The target is L-2,4-diaminobutyric acid acetyltransferase from Actinomycetota: MDPDDEDHPSITFRPPTPDDARVVWQMARDSGALDLNSPYAYLLVCDHFAATSLVAEEPDGRLVGFVAAYRPPTEPDVVFVWQIAVDPARRGHGIAQRMLHALVDRLLPLGVLGLTATVTPGNEPSRRLFQSLARDRRTRFEERPLYDEELFPGEGHEAEHRVLIAPLAPTAPT

The starting design is a 76-residue minibinder: SERRRRELEEEAFQAFARFLRENFGLDLDEYEGTDEDEDRLQEGQVAFWDYLQENDPDWRDVMRNLVRRMIAWLER

The predicted pose of the binder on its target:
Amino acid sequence: MDPDDEDHPSITFRPPTPDDARVVWQMARDSGALDLNSPYAYLLVCDHFAATSLVAEEPDGRLVGFVAAYRPPTEPDVVFVWQIAVDPARRGHGIAQRMLHALVDRLLPLGVLGLTATVTPGNEPSRRLFQSLARDRRTRFEERPLYDEELFPGEGHEAEHRVLIAPLAPTAPT
Amino acid sequence: SERRRRELEEEAFQAFARFLRENFGLDLDEYEGTDEDEDRLQEGQVAFWDYLQENDPDWRDVMRNLVRRMIAWLER
């Protein structure tokens, strides 16, 4: 009995396609924690940024998670994780963490050397997720202020801190 | 070309292997995959990253070549 079959079905991680965009938008809407973007933004993610993004898929084709990510044109050595979400009915099974590892493994041979994201100061769940990735990869986690509150129109948006996990290195297959 | 790419990958791997022997007492030919080996390898990779950033203007290319070669080495 393989202990790495941690109560999860045979979930696969693959790049999205435009056909996934509707469900990705619905997952973002239903997350309760993400800024919901236009449906068109998720079409562009699933099309233009497919190679740096992922969906988590059950054997019957149901999507249970996504990572919207890209390599910033000004810093192509890193992958920027813009949004990550897991179907609430599937939380508690490590899917977000598994998606980030799958993303790293897919992108390392393509020349990505680090993973970055932004978190608001009070977003401890996201911070812990990225800290966990750094621990699992035995590398550094850094956090620094990036976008001050005044850069956001409207009211109430907290500052965003940049987290950086680098250097990224492959791990032995199990 | 693919041939040149593989040569650069091997050069990066040998530079890293030399760095590990000289600075971490780790010989990759004797690597057994124990927790101690993995900890030392990862510490060495972080240290090599820092060393290259300070000393090699092509550090990004060296690290990319190393990562590709390390993937193959770990799958052996």

The site combines a largely nonpolar surface, made of target L108, P109, L113 and the stretch from A166 onward, with charged residues. Binder helix 2 pairs acidic side chains with target R138 and R140, while helix 3 pairs arginines with target D77. All structures and binding effects here are computational estimates, which only experiments could confirm.

## Mutant 1: W49->V

In the presence of W49->V, predicted binding appears diminished. On binder helix 2, tryptophan spans target L113, A166 and P167, whereas valine reaches only P167. Binder R68 also loses its hydrogen bond to the backbone of target P109, and binder M70 loses contact with target P170. Valine is probably too small for this surface, and W49 stays.

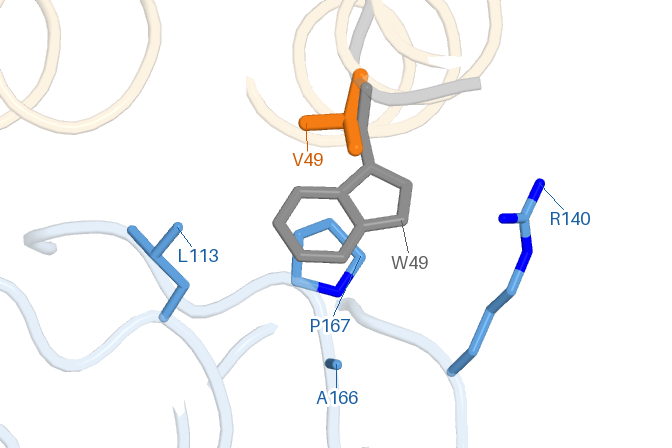
W49->V, with the old side chain in gray, the new one in orange, and target L113, R140, A166 and P167 in blue. Here and below, any dashes link polar atoms that lie close in one sampled model; the text goes by what most predictions agree on, which may be fewer bonds.

## Mutant 2: L74->F

L74->F: a better binder, by prediction. Leucine on helix 3 lies against target P170, T171 and A172. Phenylalanine keeps these contacts and adds P173. Aromatic rings pack well against proline, which may explain the gain. This mutant becomes the baseline.

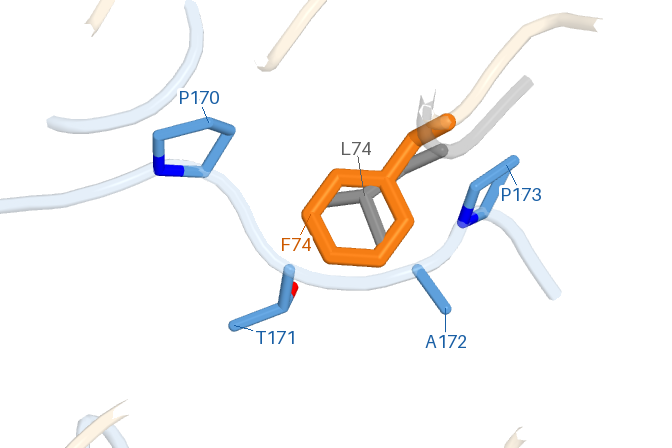
L74->F beside target P170, T171, A172 and P173.

## Mutant 3: F48->Y

For F48->Y, the computed verdict is a loss. Neither ring at this helix 2 position makes lasting contact with the target. Elsewhere, binder I71 gains contact with target L108, and binder R64 comes close to target R71. Repulsion between these arginines might contribute, but the link is indirect. F48 stays.

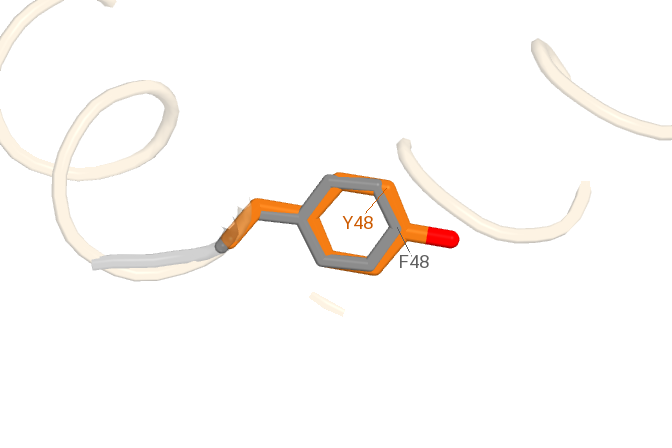
F48->Y, with no target residue close enough to draw.

## Mutant 4: R60->H

Predicted affinity following R60->H turns out lower. Arginine on helix 3 forms a salt bridge with target D77. Histidine still touches D77 and hydrogen bonds to it, but is mostly neutral, so the likely cost is the lost charge pair. The baseline keeps R60.

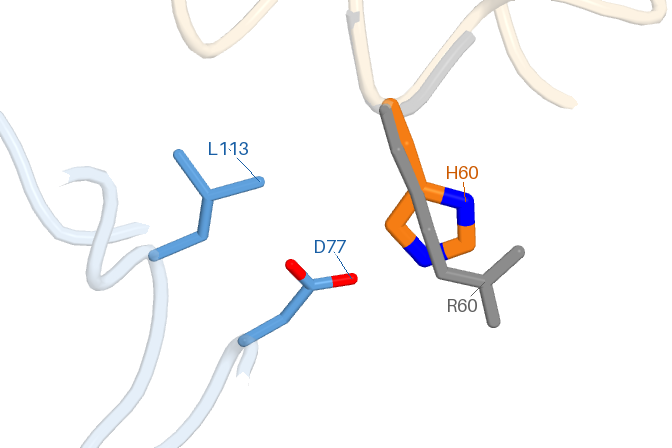
R60->H near target D77 and L113.

## Mutant 5: V46->Q

The binder is altered by V46->Q, and its modelled grip loosens. Valine on helix 2 rests on target T139 and P167. Glutamine keeps P167, trades T139 for R140, and hydrogen bonds to R140 and the R138 backbone. Meanwhile, binder D39 stops packing against target R138, and binder Q42 loses its hydrogen bond to the target P170 backbone. The new bonds apparently do not repay the disruption, so V46 stays.

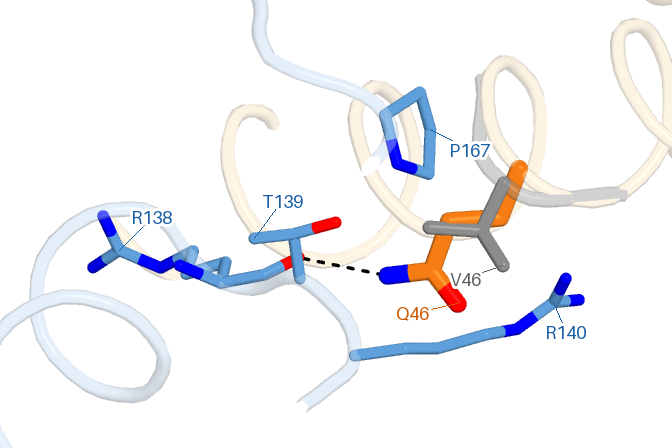
V46->Q among target R138, T139, R140 and P167.

## Mutant 6: D50->E

Upon D50->E, the complex is predicted to form far less readily. Both acids make a salt bridge from helix 2 to target R140, so the contacts do not explain this large loss. The longer glutamate may pay a price in strain or flexibility. D50 is retained.

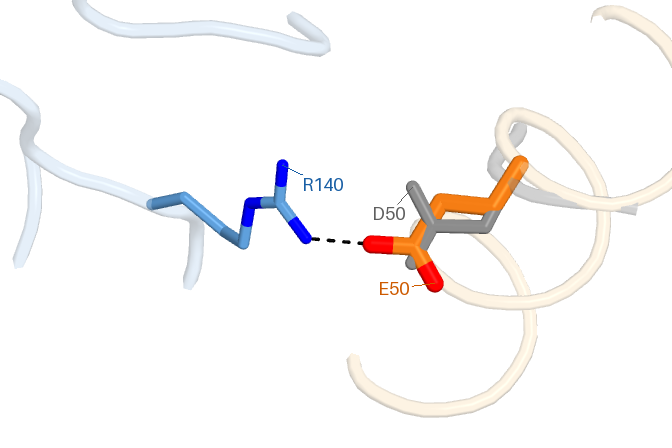
D50->E beside target R140.

## Mutant 7: D35->Q

With D35->Q, modelled binding appears diminished. Either residue at this helix 2 position only grazes target R138, but binder E38 and D39 both stop packing against that arginine. Removing a negative charge may weaken the acidic cluster that holds it. D35 stays.

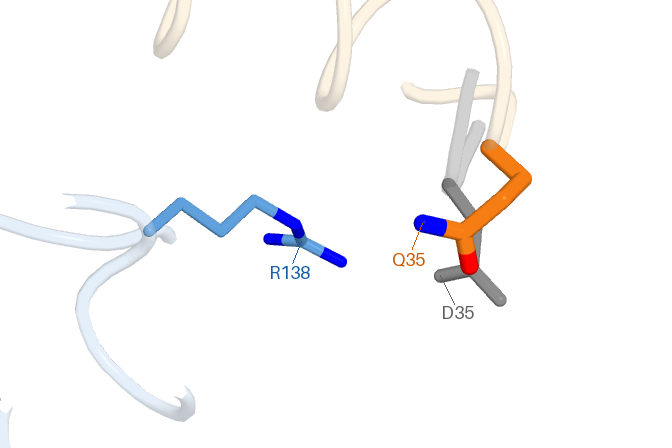
D35->Q near target R138.

## Mutant 8: Q42->W

Q42->W: a worse binder, as computed. Glutamine on helix 2 lies against target R138 and hydrogen bonds to the P170 backbone. Tryptophan keeps only the R138 contact, and binder D39 no longer packs there. Added bulk seems a poor substitute for a well-placed amide, and Q42 remains.

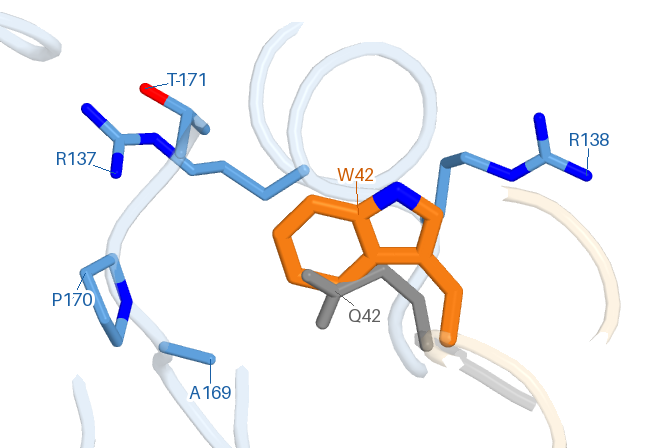
Q42->W with target R137, R138, A169, P170 and T171.

## Mutant 9: V67->L

The predicted verdict on V67->L is a loss. Valine on helix 3 touches target L108. Leucine adds G111 and P170, and binder I71 now reaches L108 too. These added contacts do not explain the result, though the larger side chain may crowd the site. V67 stays.

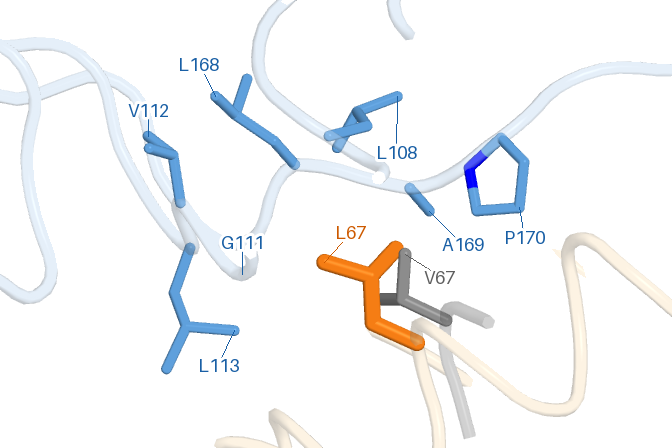
V67->L amid target residues including L108, G111 and P170.

## Mutant 10: M70->F

Computed affinity following M70->F turns out far lower. Both side chains contact target P170 from helix 3, and binder R64 moves near the like-charged target R71. This hardly accounts for so large a drop; perhaps flexible methionine fits where a rigid ring cannot. M70 is kept.

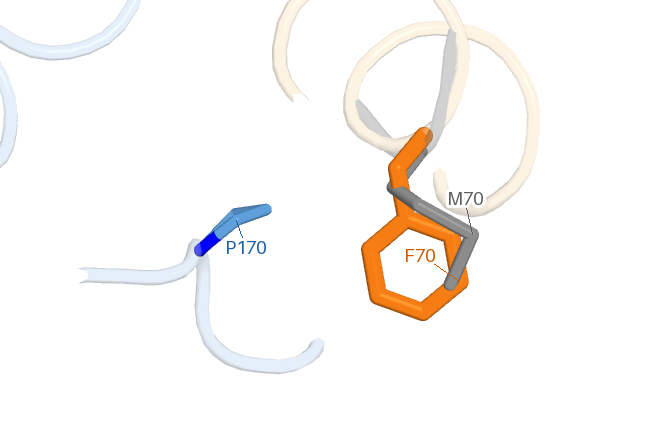
M70->F beside target P170.

## Mutant 11: E38->L

The binder is altered by E38->L, and its predicted grip stays about as it was. Leucine, like glutamate, leans on target R138 from helix 2, while binder F74 loses contact with target P173. This particular charge appears dispensable, but with no gain the baseline keeps E38.

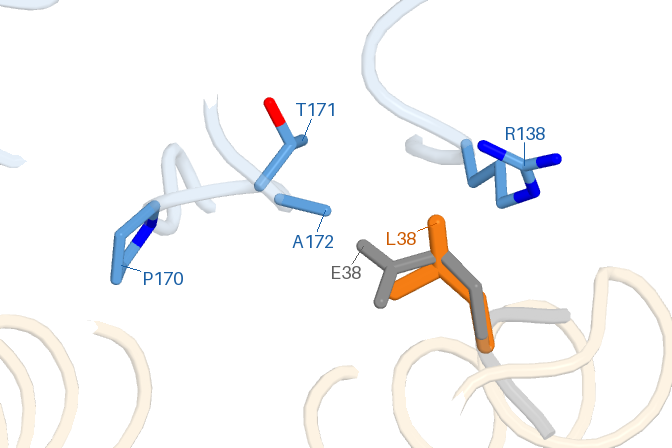
E38->L with target R138, P170, T171 and A172.

## Mutant 12: Q45->F

Upon Q45->F, the complex is expected to form more readily. Glutamine on helix 2 touches only target A169, whereas phenylalanine covers P167, L168 and A169. Binder V67 also gains target P170, although binder W49 loses target A166 and binder M63 loses target L113. Broader coverage of the nonpolar loop plausibly outweighs these losses. F45 joins F74 in the baseline.

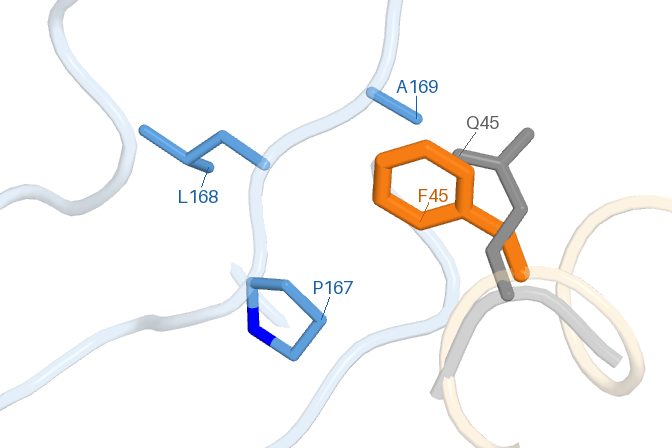
Q45->F beside target P167, L168 and A169.

## Mutant 13: I71->V

In the presence of I71->V, computed binding appears diminished. Isoleucine on helix 3 bridges target P109 and P170. Valine, one carbon smaller, retains only P170, suggesting that reaching both prolines matters. I71 stays.

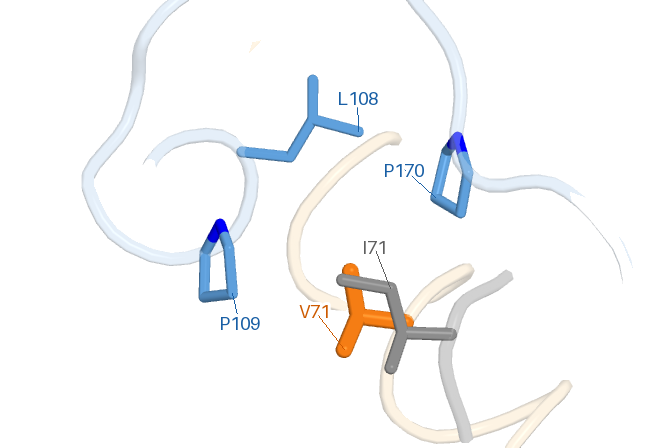
I71->V near target L108, P109 and P170.

## Mutant 14: F48->Y

F48->Y, now alongside F45: essentially no change in predicted binding. Again, neither residue holds a contact with the target. The same mutation is a loss on the earlier baseline, so its effect may depend on context. It helps in neither case, and F48 remains.

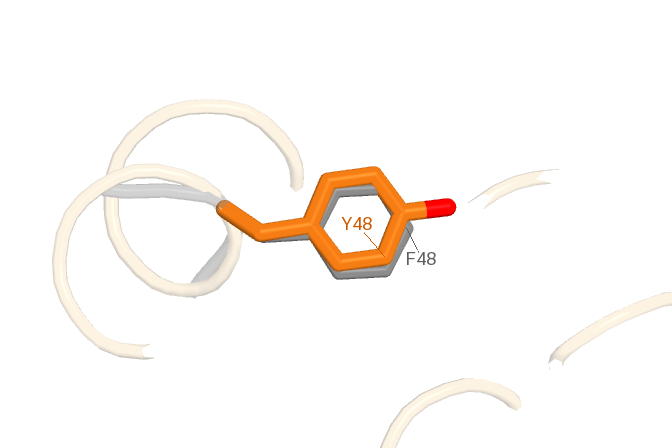
F48->Y, with no target residue within drawing range.

## Mutant 15: T34->S

For T34->S, the computed verdict is neutral. This binder loop position has no persistent target contact before or after the mutation, so removing a methyl group presumably matters little. T34 is kept.

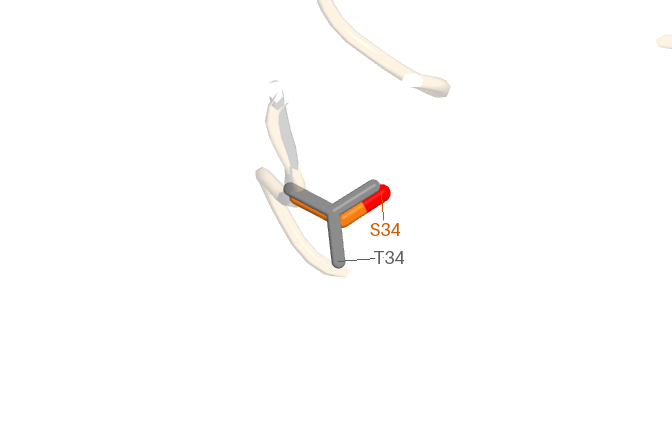
T34->S, with no target residue near enough to show.

## Mutant 16: W49->L

Predicted affinity following W49->L turns out lower. Tryptophan in this baseline spans target L113 and P167, while leucine touches only P167. Binder V46 gains contact with target R140, apparently without compensating. As with valine, a nonpolar side chain seems insufficient here without the reach of the indole ring. W49 stays.

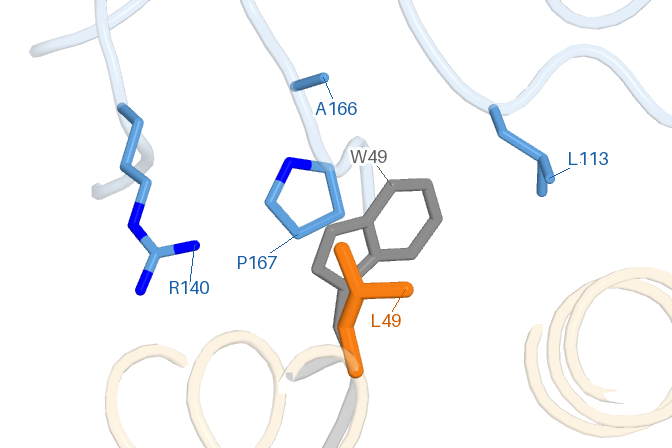
W49->L with target L113, R140, A166 and P167.

## The resulting design

The best design carries Q45->F/L74->F and is predicted to bind far better than the start, with a confidently modelled interface: SERRRRELEEEAFQAFARFLRENFGLDLDEYEGTDEDEDRLQEGFVAFWDYLQENDPDWRDVMRNLVRRMIAWFER

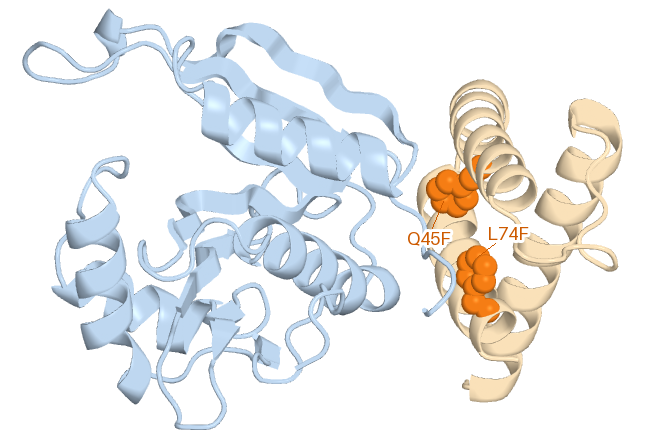
The whole final complex, with the target in pale blue, the binder in pale orange, and the side chains from Q45->F/L74->F as orange spheres.

## What this target wants

The predictions favor broad nonpolar coverage of target P167 through P173, with phenylalanines at binder positions 45 and 74. They also favor side chains that link this loop to the neighbouring surface: binder W49 reaches target L113, and binder I71 reaches target P109. Size appears to need matching to each position, with compact valines at binder 46 and 67 and a flexible methionine at 70.

Among polar contacts, they favor binder R60 and R64 facing target D77, and the short acid D50 facing target R140. Target R138 is met by an acidic cluster including binder D35 and D39, and binder Q42 supplies a hydrogen bond to the target P170 backbone. Binder positions 34 and 38 tolerate the mutations tried.

The predictions argue against shrinking binder residues 49 or 71, enlarging 42, 46, 67 or 70, removing the charge at 35 or 60, and lengthening the acid at 50.